Our target is a YraN family protein from Candidatus Paracaedibacteraceae bacterium 'Lake Konstanz'.

Target sequence: MQGESVALAFLNLHGYHILAKRYRTPYGEIDIIARYETMIVCVEVKTRSTLNASLHAIQVRQQERIMNAYLHFIQSFPDYANDAVRFDVIVCAPNSKPLHIKNAFEANHD

Starting nanobody, numbered sequentially along the chain: QVQLVESGGGLVQVGGSLRLSCVVSGSKSRPYIMGWYRQAPGKRREMVADIGINGNTFYAGSVKGRFTISRDNAKKTSYLQMNNVKPEDTGVYYCRLLTSNSYWGQGTQVTVSS

Predicted starting complex, target first:
């Protein structure tokens, strides 16, 4: 299965409403933007040969790009600007259930 | 404790200018995004401007071309320059710091009068 397709199915199954896929801007991109209750969740999808906790980390430069894309998103869709935001990672590997790391930026930064 | 303190609010004439400042103290000093939001009485808080880690800026359509957000990382301060203000700009202006969490200031009142 394709990693993004697996992540989308996983999110839908767990009560997330998908708002955008591959949200591209001049300043960055978000793989999946979803809403959970009243929270905006920006998801980075990682595809790996195995699930390794150290491989879910997002480099600082990529975090900047994801956050810039989020700012672009709320500029374009201002009704979501007052919602809380969370930045997650979903790691997909063959023959494994997806690993969903909530607040992934916080996990990488102490 | 992270604290955000806004200043510079007050009374301003239609078409005039005002500069808001927001100083962050007690921060754990991570790369951060700063923004300005506003709330008029009886309305939801709305985004006015955001500035990203690399200095990219984002604006609400209603203020684009009139307001400018900037940041001084050394002073941990964000600024909102408000030019050509309109009655619709009246409200409480809140500073936001976005790290892994959102932090909000207590707000500063801006009142645009004719």

Every structure and change in binding we discuss is a computer prediction, not a laboratory measurement.

## Variant 1: position 98

We begin in the binder's CDR3, where Leu98Pro is predicted to boost binding. Leucine rests against the target's Tyr70 and Val85, while proline only grazes them. But the nanobody repositions, and its framework residues Tyr37, Arg44 and Arg45 gain hydrogen bonds to the target's Ala81, Asp79 and Asn82, respectively. Those bonds may explain the gain, and this becomes our baseline.

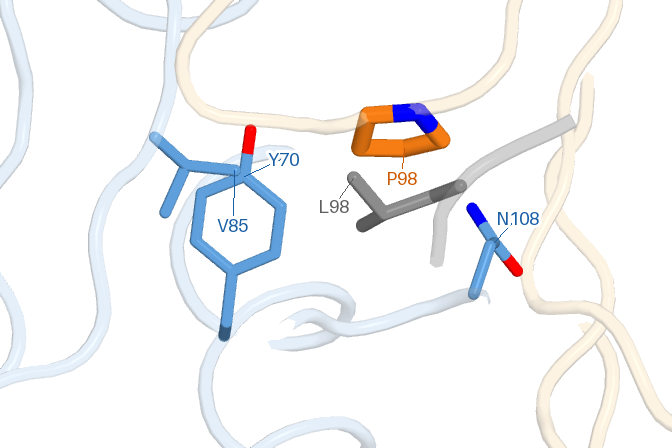
Leu98Pro near the target's Tyr70 and Val85, with the old side chain gray, the new one orange and target residues blue. Each close-up shows one of several predicted models, with close polar atoms joined by dashes; a bond that most other predictions lack is treated as absent in the text.

## Variant 2: position 96

With Arg96Ala, also in CDR3, predicted affinity falls sharply. Arginine hydrogen-bonds to the target backbone at Ala81 and Asp83. Alanine's methyl group cannot do that, and no reliable complex emerges. We keep arginine.

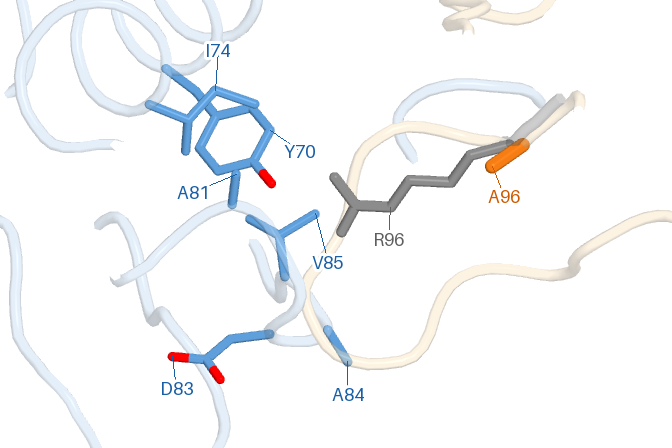
Arg96Ala, overlaid on the baseline pose, near the target's Tyr70, Ala81 and Asp83.

## Variant 3: position 54

In CDR2, Asn54Ser leaves predicted binding about the same. Asparagine skims the target's Asn68 and serine skims its Glu64, so little seems to be at stake. The baseline stands.

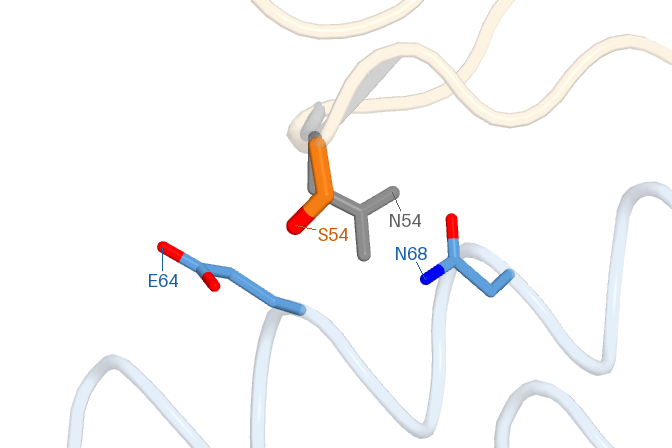
Asn54Ser beside the target's Glu64 and Asn68.

## Variant 4: positions 33 and 97

Together, Ile33Asn and Leu97Ser are expected to hurt. In CDR1, isoleucine lies against the target's Met67, Tyr70, Leu71 and Ala107; asparagine keeps only Met67 and Leu71. Ser97 gains a hydrogen bond to the target's Asn108, but the binder's Arg44 and Thr99 each lose one. A polar group may suit this greasy patch poorly, though we cannot separate the mutations. We keep neither.

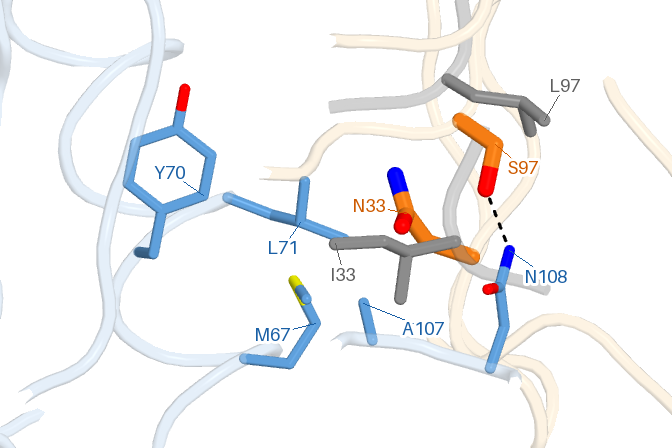
Ile33Asn and Leu97Ser with the target's Met67, Tyr70, Leu71 and Asn108.

## Variant 5: positions 52 and 56

The CDR2 pair Gly52Thr and Asn56Thr is superior by the score. Their own contacts hardly explain why: position 52 still brushes the target's Asn68 and Leu71, and 56 still leans on its Tyr27. Elsewhere, the binder's Tyr32 gains a hydrogen bond to Asn68, while its Ile53 leaves the target's Glu64. Both threonines join the baseline.

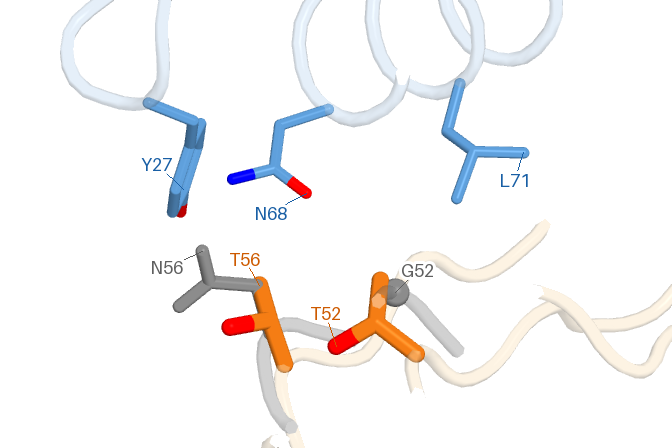
Gly52Thr and Asn56Thr near the target's Tyr27, Asn68 and Leu71.

## Variant 6: positions 32, 33 and 54

Combining Tyr32Asp, Ile33Leu and Asn54Pro is predicted to diminish binding. Aspartate gives up tyrosine's contact with the target's Glu64 and its hydrogen bond to Asn68. Leu33 actually touches more of the target than isoleucine, and position 54 stays peripheral. Placing a charge beside the target's hydrophobic Met67 could be the cost, but that is an inference. We set all three aside.

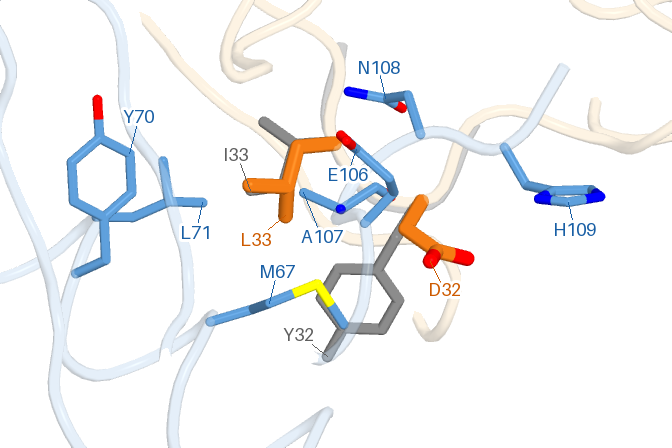
Tyr32Asp and Ile33Leu against the target's Met67, Tyr70, Leu71 and Ala107.

## Variant 7: position 52

Thr52Leu is far inferior by the score. Leucine presses on the target's Asn68 and Leu71, which threonine only brushes. Meanwhile, the binder's Tyr32 loses its bond to Asn68, and its Thr56 and Phe58 come away from the target's Tyr27. Extra bulk here probably displaces neighboring contacts, so threonine stays.

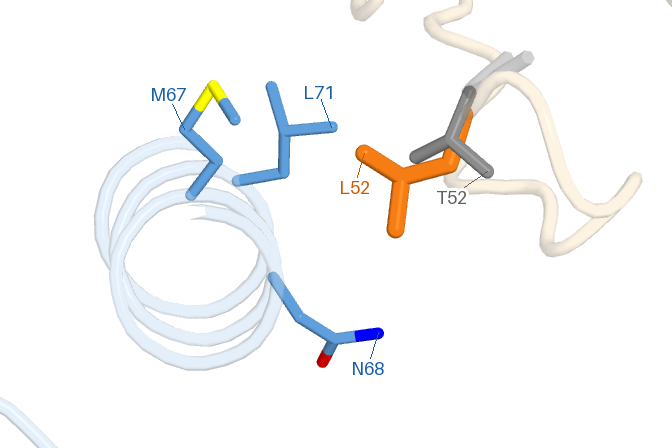
Thr52Leu facing the target's Met67, Asn68 and Leu71.

## Variant 8: positions 32, 98 and 102

Predicted affinity rises with Tyr32Leu, Pro98Val and Ser102Thr. The pose moves, and Leu32 trades tyrosine's hydrogen bonds for a hydrophobic cluster: the target's Met67, Phe87 and Phe105. Val98 sits against the target's Val85, while Thr102 meets its Ala84 and hydrogen-bonds to the Val85 backbone; their predecessors made only glancing contacts.

The binder's Ile33 also gains the target's Met67 and Tyr70, although CDR2 lets go of Tyr27. Better nonpolar packing plausibly outweighs the losses, but no single mutation can take the credit. All three go forward.

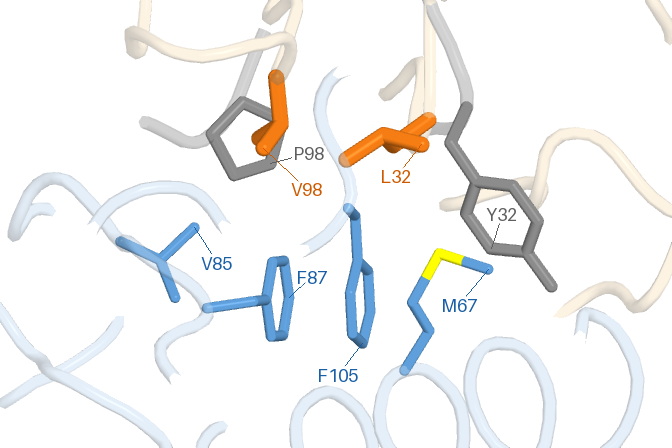
Tyr32Leu and Pro98Val near the target's Met67, Val85, Phe87 and Phe105, with the previous binder overlaid on the new pose.

## Variant 9: position 96

Arg96Tyr is expected to hurt badly. In this baseline, arginine hydrogen-bonds to the target's Tyr70 and the Asp83 backbone; with tyrosine, no dependable pose is found. Since both small and large replacements fare poorly, arginine's long reach and charged, bond-donating tip probably matter. It stays.

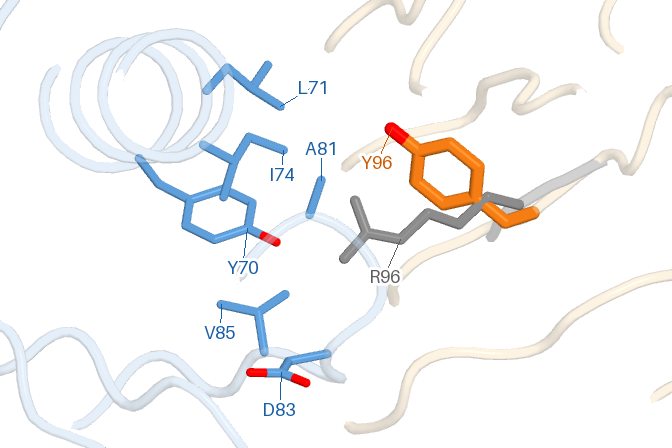
Arg96Tyr, superimposed on the baseline pose, near the target's Tyr70, Ala81 and Asp83.

## Variant 10: positions 33, 52 and 102

Ile33Glu, Thr52Asn and Thr102Val are predicted to diminish binding greatly. There is no trustworthy pose to inspect. Still, glutamate would put a charge where isoleucine meets the target's Met67, Tyr70 and Leu71, and valine lacks threonine's hydroxyl. Either could matter, as could the change at 52. The baseline holds.

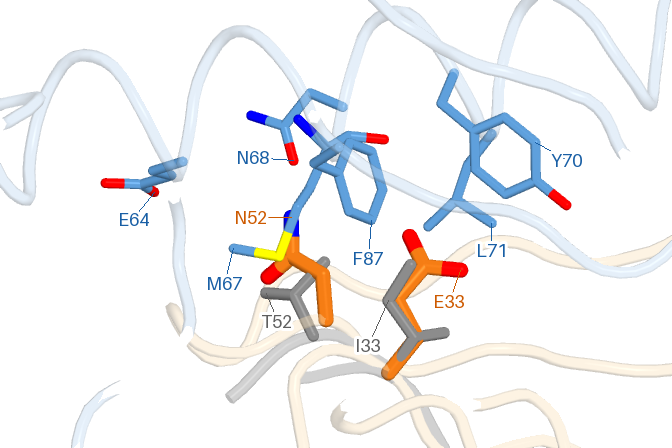
Ile33Glu and Thr52Asn, placed on the baseline pose, near the target's Met67, Asn68, Tyr70 and Leu71.

## Variant 11: position 29

Ser29Glu, in CDR1, is essentially neutral by the score. Serine hardly reaches the target's Glu106, and glutamate finds no consistent partner, suggesting an exposed edge. We keep serine.

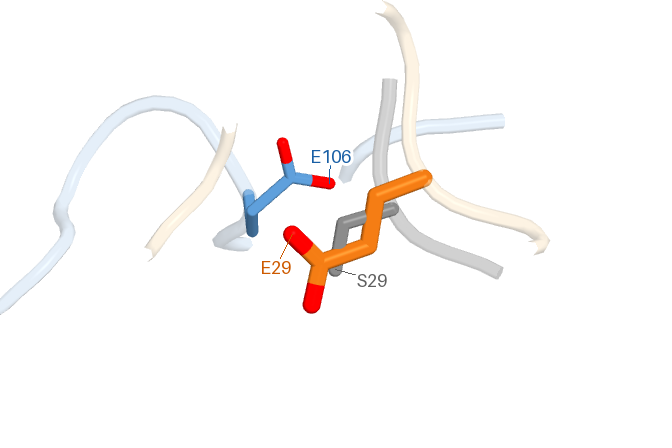
Ser29Glu near the target's Glu106.

## Variant 12: position 100

Predicted affinity holds roughly steady with Ser100Asp in CDR3. Serine rests on the target's Asn103; aspartate bonds to it through the backbone and touches Glu106. The binder's Thr52 and Asn54 also gain hydrogen bonds to the target's Glu64. More bonds, then, need not mean a better design, and we pass on this one.

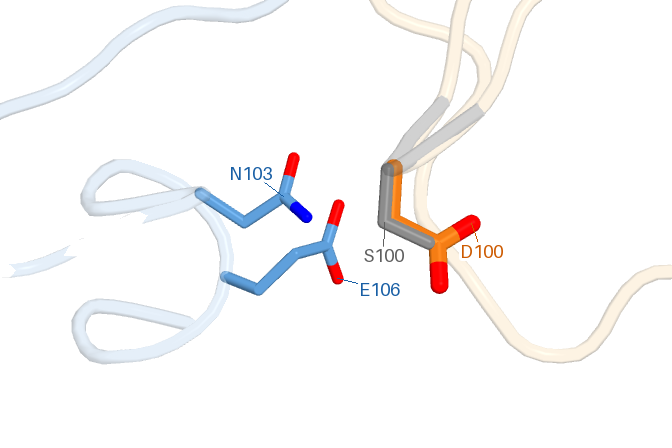
Ser100Asp between the target's Asn103 and Glu106.

## Variant 13: positions 54, 99 and 102

Asn54Ser, Thr99Ser and Thr102Gln make little difference to predicted binding. Gln102 keeps the target's Ala84 but loses the bond to Val85, and Ser99 only grazes its Glu106. The binder's Ser54 and Thr52 gain hydrogen bonds to the target's Glu64, so gains and losses may cancel. None is adopted.

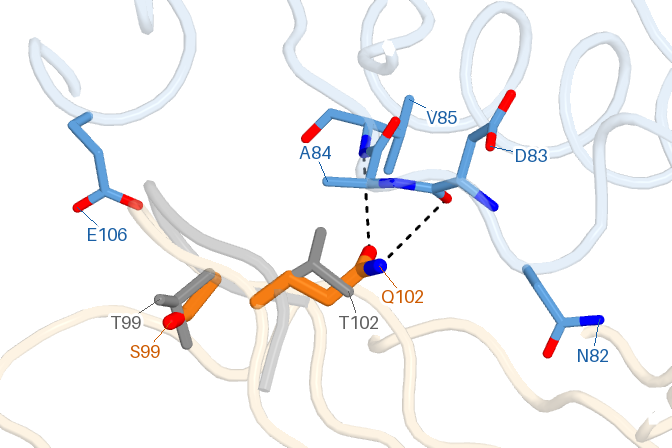
Thr99Ser and Thr102Gln with the target's Ala84, Val85 and Glu106.

## Variant 14: positions 29 and 100

Ser29Tyr with Ser100Thr is about level by the score. Tyrosine reaches the target's Glu106 and His109, and threonine adds Glu106 to the existing Asn103 contact. These peripheral additions apparently count for little, and both serines remain.

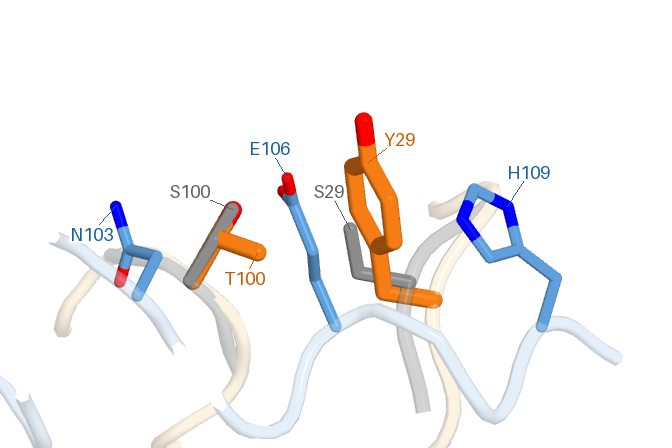
Ser29Tyr and Ser100Thr beside the target's Asn103, Glu106 and His109.

## Variant 15: position 100

Ser100Lys is expected neither to help nor to hurt appreciably. Lysine keeps the target's Asn103 and reaches Glu106, but forms no salt bridge. Opposite charges give similar outcomes here, which suggests a tolerant site. The baseline is unchanged.

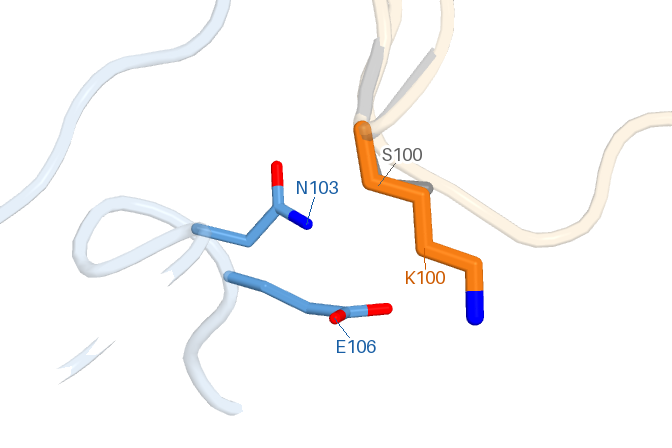
Ser100Lys alongside the target's Asn103 and Glu106.

## Variant 16: positions 56, 59 and 102

With Thr56Gln, Tyr59Ser and Thr102Val, predicted affinity falls steeply. Each position loses a hydrogen bond: 56 to the target's Glu64, 59 to Gln75, and 102 to Val85. The binder's framework also loses bonds to the target's Ala81 and Asn82, and new ones to Glu64 and Glu106 apparently cannot compensate. Position 102 lost its bond at little net cost in variant 13, so we cannot simply blame that. We keep the baseline.

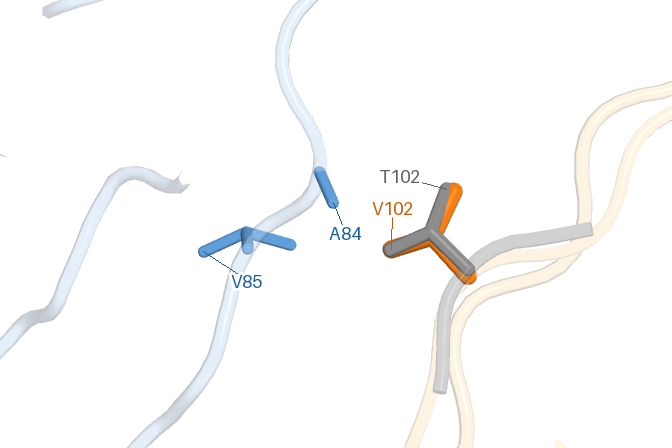
Thr102Val against the target's Ala84 and Val85.

## What the predictions favor

The best design is variant 8, with predicted binding far above the start and a confidently modelled interface. Relative to the start, it carries Tyr32Leu, Gly52Thr, Asn56Thr, Leu98Val and Ser102Thr.

Final sequence: QVQLVESGGGLVQVGGSLRLSCVVSGSKSRPLIMGWYRQAPGKRREMVADITINGTTFYAGSVKGRFTISRDNAKKTSYLQMNNVKPEDTGVYYCRLVTSNTYWGQGTQVTVSS

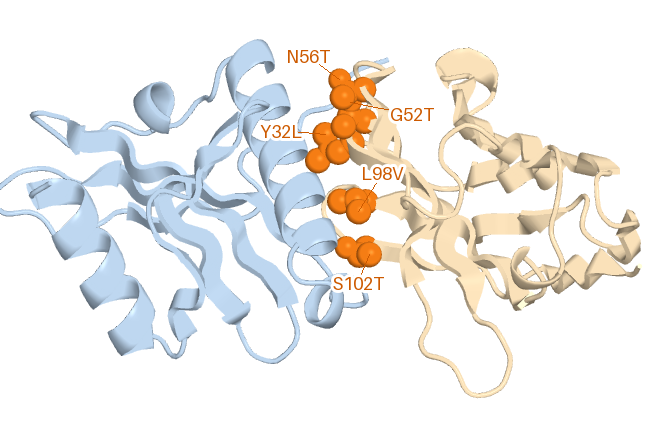
The final complex, with the target pale blue, the binder pale orange and side chains changed from the start as orange spheres.

So what does this target want? The predictions favor hydrophobic side chains at binder positions 32 and 33, covering the target's Met67, Tyr70, Leu71, Phe87 and Phe105. They favor arginine at 96, bonding to the target's Tyr70 and Asp83 backbone. Against the target's Ala84 and Val85, the best design uses compact residues, Val98 and Thr102.

Around that core, the binder's Tyr37, Arg44 and Arg45 hold the target's Ala81, Asp79 and Asn82, while its Thr56 and the Tyr59 backbone bond to the target's Glu64 and Gln75. Binder positions 29, 54 and 100 look tolerant, with little to gain.

The predictions argue most clearly against replacing Arg96 or putting leucine's bulk at 52. More tentatively, because these mutations came in groups, they argue against charged or strongly polar residues at 32 and 33, and valine at 102.